# Learning a TusB binding site through antibody replacements

The target is the protein TusB from Vibrio, and the binder is an antibody Fv.

Target sequence: MLHIIQSQQAIKKALFYIVSSDTILLIEDGVYCASQNHEFYQMVSGKNVFALAEDIDARGLRPYTGNDICCIDYSGFVDLTAKNIASMTWV

Starting binder, heavy chain then light chain: VH: EVQLVESGGGLVQPGGSLRLSCAASGFTFDDDYMNWVRQAPGKGLEWVANIGTNSDQIYYVDSVRGRFTISRDNAKNSLYLQMNSLRAEDTAVYYCAREGWYSGVYLPNTFAYWGQGTLVTVSS VL: DIQMTQSPSTLSASVGDRVTITCRASQSVNHVLAWYQQKPRKAPKLLIYKAQFLLSGVPSRFSGSGSGTEFTLTISSLQPDDFATYYCQQQNNNLVTFGGGTKVEIK

Predicted structure:
Amino acid sequence: MLHIIQSQQAIKKALFYIVSSDTILLIEDGVYCASQNHEFYQMVSGKNVFALAEDIDARGLRPYTGNDICCIDYSGFVDLTAKNIASMTWV
Amino acid sequence: EVQLVESGGGLVQPGGSLRLSCAASGFTFDDDYMNWVRQAPGKGLEWVANIGTNSDQIYYVDSVRGRFTISRDNAKNSLYLQMNSLRAEDTAVYYCAREGWYSGVYLPNTFAYWGQGTLVTVSS
Amino acid sequence: DIQMTQSPSTLSASVGDRVTITCRASQSVNHVLAWYQQKPRKAPKLLIYKAQFLLSGVPSRFSGSGSGTEFTLTISSLQPDDFATYYCQQQNNNLVTFGGGTKVEIK
């Protein structure tokens, strides 16, 4: 299942429903969880995590993004959603 | 088509110097981190150094620190490795490797594109 | 730094065999593990990134699994083109490290 995280606070709720085979996509303010300096980084570290590159770059987060998080562009976002039959968005 | 072509390898005596070059084409060179990876004859792969997009964030493996200098010229789409004080254990094929975007995904410290390598032999 | 240990160092197999190669990290690398194939006198070829994601054009008989400290590369039915040396690679810190390699040979 794909979990789309739209805000940094949404990860707390989403974690109750995320299993090890699931994929996490950080978008909008959710991309702050990708920063190694952010308090919520440890909640996503160790999971299959992607972040939308446009949202990372708009916030200047590229230098702080954890090595375990892959950025994707819009074509990568479309591909990721197409590979997952089920998705859930957390605001 | 992404192409990476290494040059500058050869035979050199211990204590000598060589400069390796890598000519890049088929992508926006300025957007990607570049790496050198070496392989001694009959041995495994060893990462040597990387360099960020603006010649920032430069790191080396401990065995070459202070002897090797990685650099890039974005105007010429070229990556360089200046190797000084060469030792027999530096004998290897040296690969230029591109780190960055592959098919809509940014792959940190992962090398989807490699050159064919250039051989450096350090021998008396 | 993070040490990567591959096993076995050499593996003899026949066409059609299921082949499993193991990679262990000295400390957790989360999911950040890549697999490469290398043939003699050729540059390495990336097969898998983030433990499980195949690059475009890599045959579906290749699969990767694992997280943390233990990872596997599996070839479900070995083909003649698959006789090569395989390397794992981690990147959970600023130091890139490779496994020692696993040579897959004809039995």
């Amino acid at each position: 299942m794909l979990h789309i995280i739209q805000s940094q606070q949404a990860i707390k709720k989403a974690l109750f429903y995320i299993v090890s085979s699931d994929t996490i996509l950080l978008i909008e303010d959710g991309v702050y969880c990708a920063s190694q300096n952010h308090e919520f980084y440890q909640m996503v570290s160790g999971k299959n995590v992607f972040a939308l590159a446009e949202d990372i770059d708009a916030r200047g987060l590229r230098p702080y993004t954890g090595n375990d998080i892959c950025c994707i562009d819009y074509s990568g976002f479309v591909d990721l959603t197409a590979k997952n039959i089920a998705s859930m968005t957390w605001v | 088509e992404v192409q990476l072509v290494e040059s500058g390898g050869g035979l050199v005596q211990p204590g000598g110097s060589l400069r390796l070059s890598c000519a890049a084409s088929g992508f926006t060179f300025d957007d990607d981190y570049m790496n050198w990876v070496r392989q001694a004859p009959g041995k495994g792969l060893e990462w040597v150094a990387n360099i960020g997009t603006n010649s920032d964030q430069i790191y080396y493996v401990d065995s070459v620190r202070g002897r090797f200098t990685i650099s890039r010229d974005n105007a010429k789409n070229s990556l360089y490795l200046q190797m000084n004080s060469l030792r027999a254990e530096d004998t290897a094929v040296y690969y230029c490797a591109r780190e960055g975007w592959y098919s809509g995904v940014y792959l940190p410290n992962t090398f989807a594109y490699w050159g064919q390598g250039t051989l450096v032999t350090v021998s008396s | 730094d993070i040490q990567m240990t591959q096993s076995p160092s050499t593996l003899s197999a026949s066409v059609g065999d299921r082949v499993t190669i193991t990679c262990r990290a000295s400390q957790s690398v989360n999911h950040v593990l890549a697999w490469y194939q290398q043939k003699p006198r050729k540059a390495p070829k990336l097969l898998i990134y983030k433990a499980q994601f195949l690059l475009s054009g890599v045959p579906s008989r290749f699969s990767g699994s694992g997280s943390g400290t233990e990872f596997t590369l599996t070839i479900s039915s070995l083909q003649p083109d698959d006789f090569a040396t395989y390397y794992c690679q981690q990147q959970n810190n600023n130091l890139v490290t490779f496994g020692g390699g696993t040579k897959v040979e004809i039995k």

Residues are numbered sequentially along each chain as shown. Structures and outcomes alike are computed, not measured: each change in binding reflects how a structure prediction model scores that variant's interface.

## 1. Heavy-chain P to Q at position 108

What happens when heavy-chain P108, in CDR-H3, becomes Q? The replacement outperforms the starting design in silico, so Q108 is carried forward in the running best. P108 makes only slight contact with target N67 and C70, whereas Q108 forms a hydrogen bond with N67. A polar side chain probably suits this polar neighbor better than proline does. The gain comes even though light-chain H31 loses its hydrogen bond to the backbone of target G46.

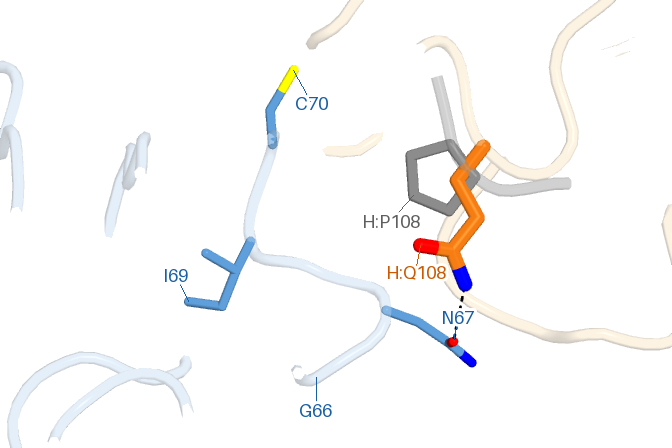
Heavy-chain P to Q at position 108, near target residues N67 and C70; the old side chain is gray, the new one orange and the target's residues blue. Throughout, dashed lines are the polar contacts of just the one model drawn; the discussion ignores those that don't recur across predictions.

## 2. Light-chain N to H at position 30

Light-chain N30 sits in CDR-L1. Can H, which is larger but still polar, take its place? It is predicted to be tolerated, scoring level with the running best, which stays unchanged. N30 rests against target G46 and hydrogen-bonds to D68, and H30 does both as well. Keeping the same contacts plausibly explains the even result.

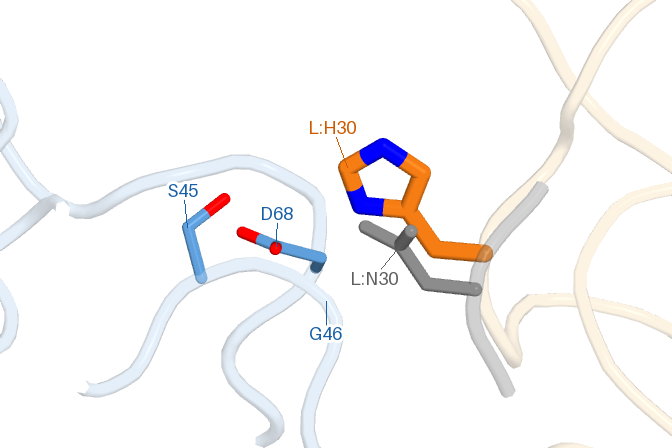
Light-chain N to H at position 30, with target residues S45, G46 and D68.

## 3. Heavy-chain S to Y at position 103

Would a large aromatic side chain at heavy-chain position 103, in CDR-H3, change the picture? Replacing S with Y leaves the modelled interaction about as strong as before, and S103 stays in the running best. Both residues make only marginal contact with target S75. The added bulk apparently finds little of the target to touch.

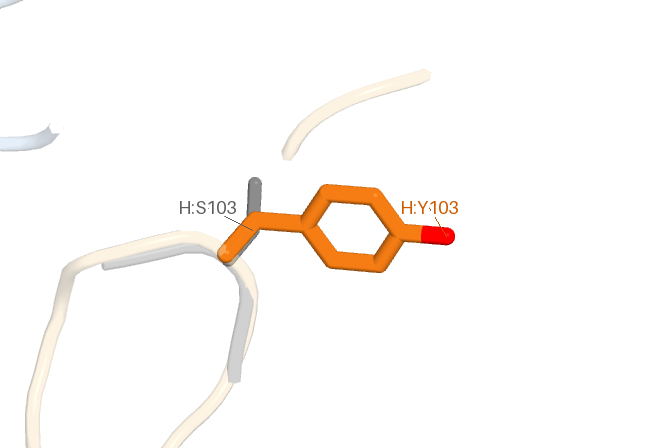
Heavy-chain S to Y at position 103, where no target residue is close enough to be drawn.

## 4. Light-chain F to L at position 53

In CDR-L2, light-chain F53 is aromatic. Is the smaller, greasy L an adequate substitute? The modelled interaction gets weaker, so F53 is kept. F53 lies against target N48 and F50, while L53 only grazes them. Losing the aromatic ring probably costs contact here. Changes elsewhere may also matter: light-chain N30 loses its hydrogen bond to D68, and H31 no longer rests on K47 and N48, though it regains a hydrogen bond to the backbone of G46.

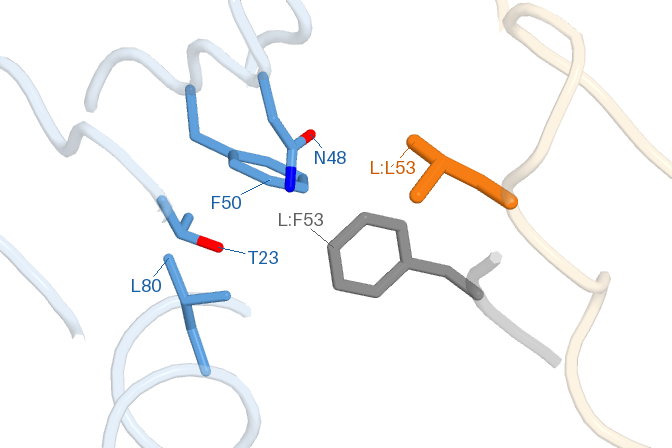
Light-chain F to L at position 53, with target residues N48 and F50 among those drawn.

## 5. Heavy-chain Y to H at position 106, with light-chain F to W at position 53

What if two aromatic residues change together, heavy-chain Y106 in CDR-H3 to H and light-chain F53 in CDR-L2 to W? The pair scores about the same as the running best, and neither replacement is carried forward. H106 keeps both the contact with target C71 and the backbone-to-backbone hydrogen bond there. W53 stays against F50, gives up N48 and reaches L80 and K83. Elsewhere, the backbone of light-chain N92 loses its hydrogen bond to N67. Because the replacements are tested together, their separate effects could be offsetting each other.

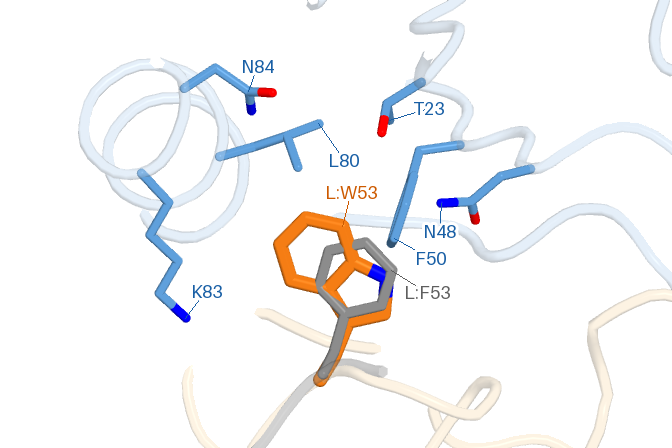
Light-chain F to W at position 53, with target residues N48, F50, L80 and K83 among those drawn.

## 6. Heavy-chain G to M at position 104

Heavy-chain G104, in CDR-H3, has no side chain. Could a long, flexible M put the space to use? The replacement is predicted to be strongly damaging, and G104 stays. The backbone-to-backbone hydrogen bond with target D73 survives, and M104 even gains contacts with S75, G76 and D79. More contact is clearly not the same as a better fit; the likely problem is that the site has little room for a side chain. Light-chain K50 also loses its contact with F50, and H31 its contact with N48.

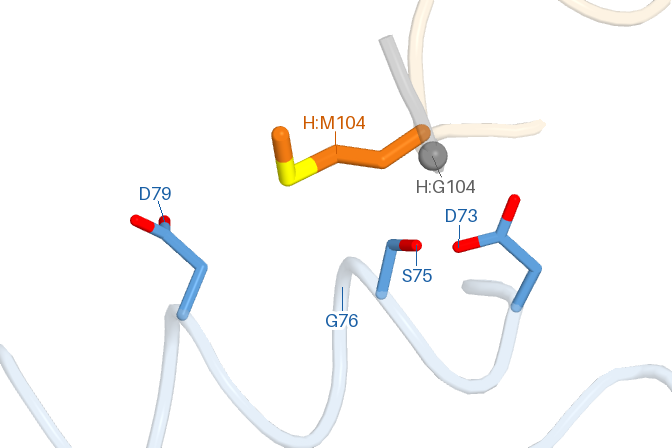
Heavy-chain G to M at position 104, with target residues D73, S75, G76 and D79.

## 7. Heavy-chain W to M at position 101

Can M, also hydrophobic but not aromatic, stand in for W at heavy-chain position 101 in CDR-H3? It falls far below the running best, and W101 is retained. W101 nestles against target A53, I72 and D73. With M101, the model can no longer place this residue confidently against the target. The broad aromatic surface of W is probably hard to replace here.

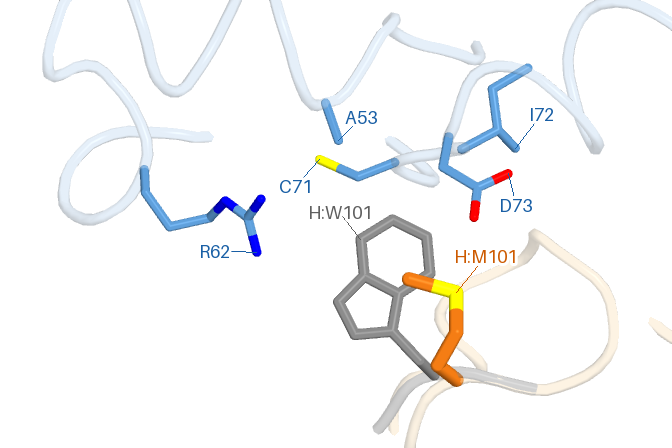
Heavy-chain W to M at position 101, with target residues A53, C71, I72 and D73 among those drawn.

## 8. Heavy-chain Y to L at position 106

Does heavy-chain position 106, in CDR-H3, need an aromatic ring at all? With Y replaced by L, the variant roughly matches the running best, which keeps Y106. L106 still touches target C71, adds R62, and preserves the backbone-to-backbone hydrogen bond with C71. A fairly large hydrophobic side chain therefore seems sufficient. Two hydrogen bonds disappear elsewhere, from heavy-chain Q108 to N67 and from light-chain N30 to D68, without a clear predicted penalty.

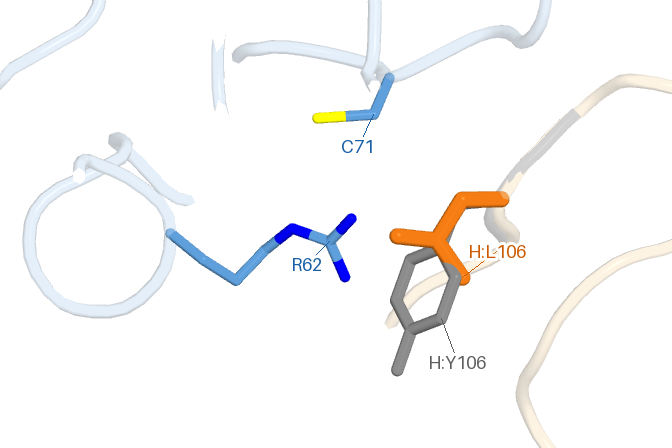
Heavy-chain Y to L at position 106, with target residues R62 and C71.

## 9. Heavy-chain G to S at position 104, with light-chain N to F at position 94

How does a small polar S fare at heavy-chain position 104, in CDR-H3, when light-chain N94, in CDR-L3, becomes F at the same time? The combination underperforms in silico and is not carried forward. S104 retains the backbone-to-backbone hydrogen bond with target D73 and adds contact with S75. F94, like N94, barely reaches N67. Light-chain F53 also loses its contact with N48. Crowding at position 104 is a plausible cause, but the paired test cannot assign the blame.

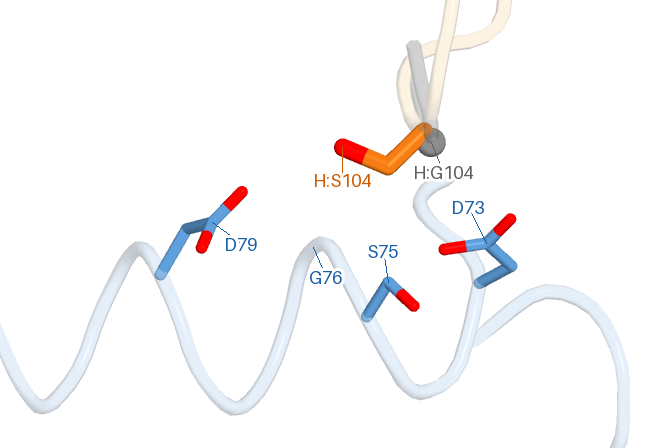
Heavy-chain G to S at position 104, with target residues D73, S75, G76 and D79.

## 10. Light-chain N to S at position 30

What if light-chain N30, in CDR-L1, shrinks to S? The model predicts little change in binding, and the running best keeps N30. This time the contacts do change: N30's hydrogen bond to target D68 is gone, and S30 only skims G46, K47 and D68. The even outcome suggests that the N30 contacts contribute modestly.

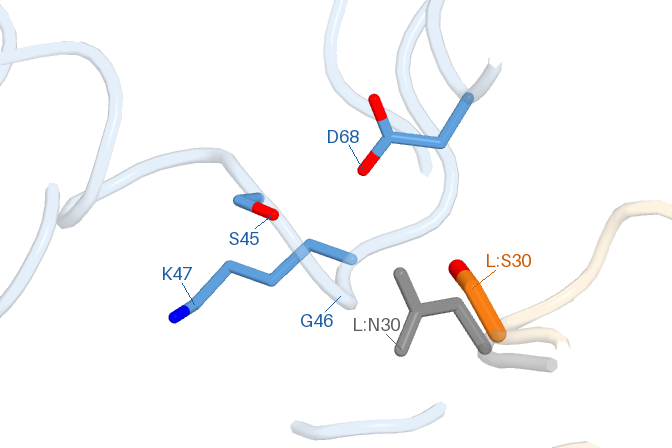
Light-chain N to S at position 30, with target residues S45, G46, K47 and D68.

## 11. Light-chain H to K at position 31, with V to N at position 32

Two neighbors in CDR-L1 change together: light-chain H31 becomes K and V32 becomes N. Does a more polar loop suit the target? The pair is predicted to be advantageous, and both replacements join the running best. K31 still rests against target K47 and N48 and gains a hydrogen bond to N48. N32 touches N67 and D68 only lightly, where V32 had packed against D68.

Elsewhere, heavy-chain W101 adds contact with C71, light-chain Y49 meets C70, and K50 hydrogen-bonds to the backbone of N67. Against that, Q108 loses its hydrogen bond to N67, and N30 loses its contacts with G46 and D68. Added polarity beside a polar target loop may help, but the gain belongs to the pair.

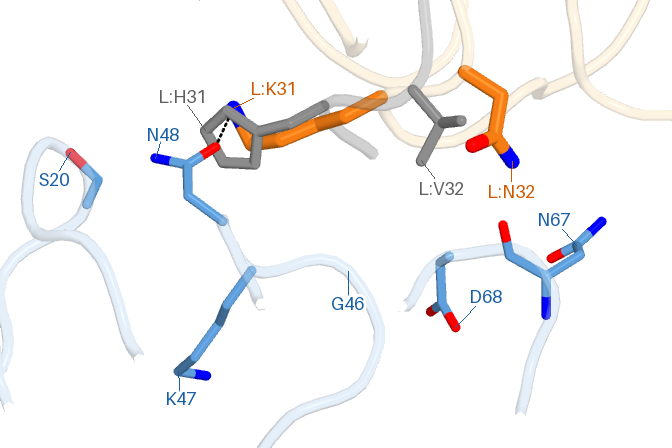
Light-chain H to K at position 31 and V to N at position 32, with target residues K47, N48, N67 and D68 among those drawn.

## 12. Heavy-chain Y to V at position 106

If L is acceptable at heavy-chain position 106, in CDR-H3, is the smaller V acceptable too? It is predicted to destabilize the complex severely, so Y106 remains. Y106 holds target C71 through side-chain contact and a backbone-to-backbone hydrogen bond; V106 has no confidently modelled placement there. V may simply be too small to fill the site.

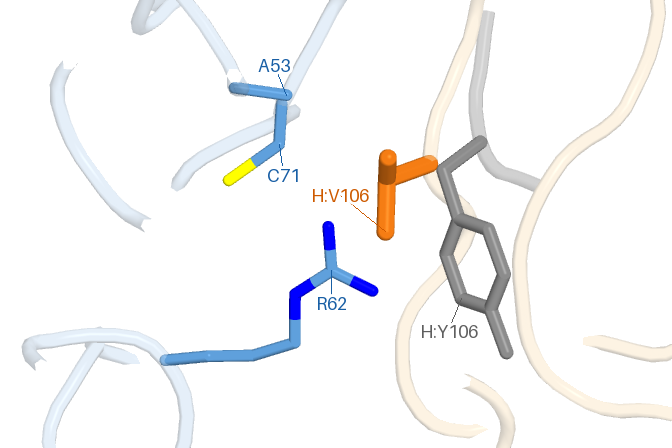
Heavy-chain Y to V at position 106, with target residues A53, R62 and C71.

## 13. Light-chain N to Y at position 92

Light-chain N92 lies in CDR-L3. What does a large aromatic Y do in its place? The modelled interaction gets stronger, and Y92 is carried forward. The backbone hydrogen bond to target N67 persists, but the one made by N92's side chain is lost. Meanwhile, light-chain N30 regains its contact with G46 and its hydrogen bond to D68, and now packs against D68 too. Y92's own listed contacts do not explain the improvement.

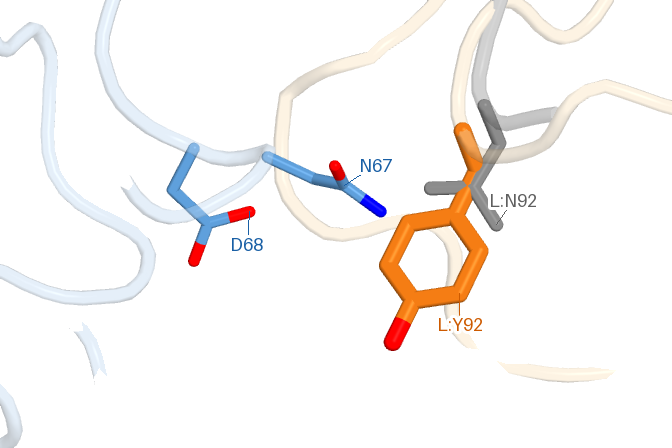
Light-chain N to Y at position 92, with target residues N67 and D68.

## 14. Heavy-chain G to I at position 104, with light-chain K to D at position 50

What follows when heavy-chain G104, in CDR-H3, becomes bulky I and light-chain K50, in CDR-L2, becomes D? The double variant scores far below the running best, and both original residues stay. G104 had its backbone-to-backbone hydrogen bond with target D73; K50 had contact with C70 and a hydrogen bond to the backbone of N67. Neither new residue is placed confidently. Added bulk and reversed charge could each do harm, but this trial cannot separate them.

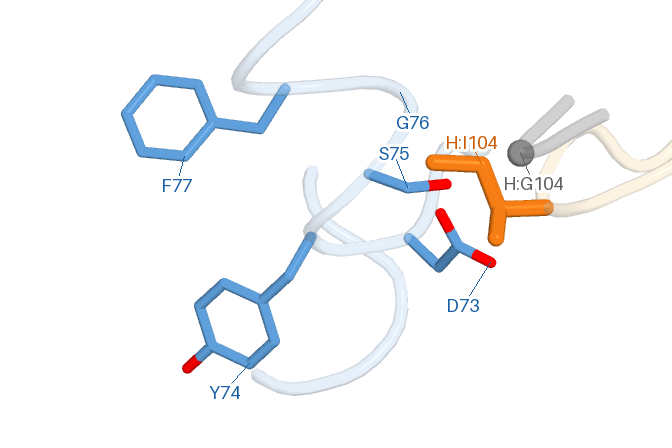
Heavy-chain G to I at position 104, with the variant laid onto the earlier design's pose and target residues D73, S75 and G76 among those drawn.

## 15. Heavy-chain W to F at position 101

Is any aromatic residue enough at heavy-chain position 101, in CDR-H3? Replacing W with F is predicted to be highly damaging, and W101 stays. F101 keeps contact with target I72 and D73 but loses A53 and C71. The smaller ring probably covers too little of the surface. Light-chain K31 also exchanges its hydrogen bond to N48 for contact with K47.

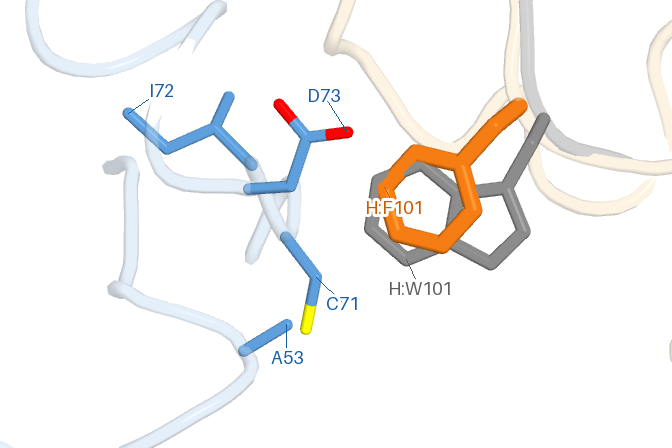
Heavy-chain W to F at position 101, with target residues A53, C71, I72 and D73.

## 16. Heavy-chain G to A at position 104

A adds just one methyl group to G. Can heavy-chain position 104, in CDR-H3, accept that much? The modelled interaction becomes far weaker, and G104 is kept. A104 preserves the backbone-to-backbone hydrogen bond with target D73 and gains contact with S75, so the listed contacts show no loss. Even a small side chain may be too much here.

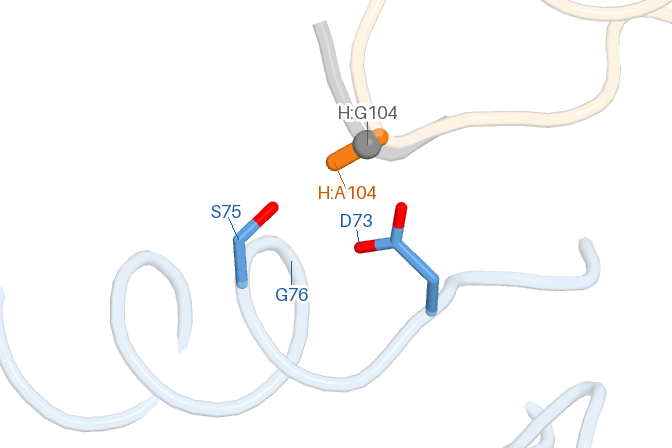
Heavy-chain G to A at position 104, with target residues D73, S75 and G76.

## 17. Light-chain N to H at position 30, in the newer background

With K31, N32 and Y92 now in the light chain, does H at position 30 of CDR-L1 behave differently? It is again tolerated, with no clear change from the running best, which keeps N30. H30 reproduces N30's contacts with target G46 and D68, including the hydrogen bond to D68. As before, matching contacts fit a matching prediction.

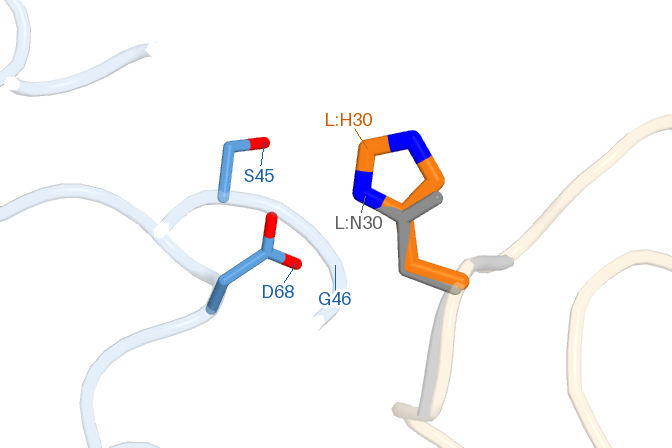
Light-chain N to H at position 30, with target residues S45, G46 and D68.

## The overall best

The overall best is the design reached with light-chain Y92. It combines heavy-chain Q108 with light-chain K31, N32 and Y92, and its predicted interaction is far stronger than the starting design's.

Final binder, heavy chain then light chain: VH: EVQLVESGGGLVQPGGSLRLSCAASGFTFDDDYMNWVRQAPGKGLEWVANIGTNSDQIYYVDSVRGRFTISRDNAKNSLYLQMNSLRAEDTAVYYCAREGWYSGVYLQNTFAYWGQGTLVTVSS VL: DIQMTQSPSTLSASVGDRVTITCRASQSVNKNLAWYQQKPRKAPKLLIYKAQFLLSGVPSRFSGSGSGTEFTLTISSLQPDDFATYYCQQQYNNLVTFGGGTKVEIK

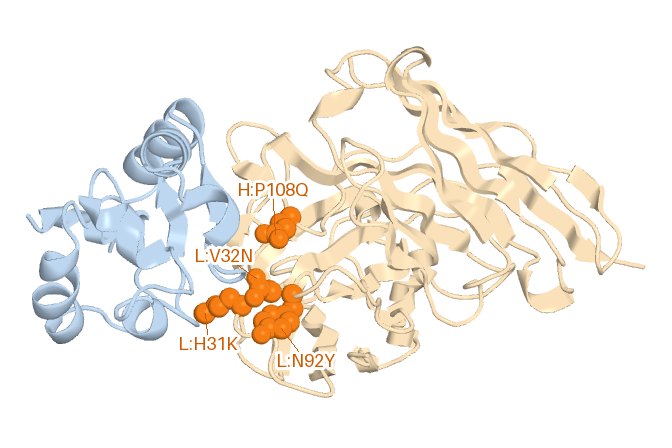
The whole final complex, with the target in pale blue, the binder in pale orange, and the side chains that differ from the start as orange spheres.

## What this target wants from a binder

The predictions favor a heavy-chain CDR-H3 that fits closely along target C71, I72 and D73. Position 101 wants W: both M and F are strongly damaging. Position 104 wants G, since A and M alone do great predicted harm, and the variants containing S or I also lose. Position 106 needs enough side chain to cover C71. L works and H is tolerated alongside W53, but V should be avoided.

The light chain works around target G46 to F50 and N67 to C70. Position 53 favors an aromatic residue: L weakens the prediction, while W is tolerated alongside H106. Polar K31 and N32 help as a pair, with their shares unknown. Position 30 is forgiving, accepting N, H or S. At position 50, K contacts C70 and the backbone of N67, but its importance is unsettled because D was tried only alongside I104.

Q108 and Y92 are each favored on their own evidence, although Q108's hydrogen bond to N67 does not persist in the final model, and Y92's benefit lacks a clear contact-based explanation. The broader lesson is to protect the close fit first, and not to assume that added contacts mean stronger predicted binding.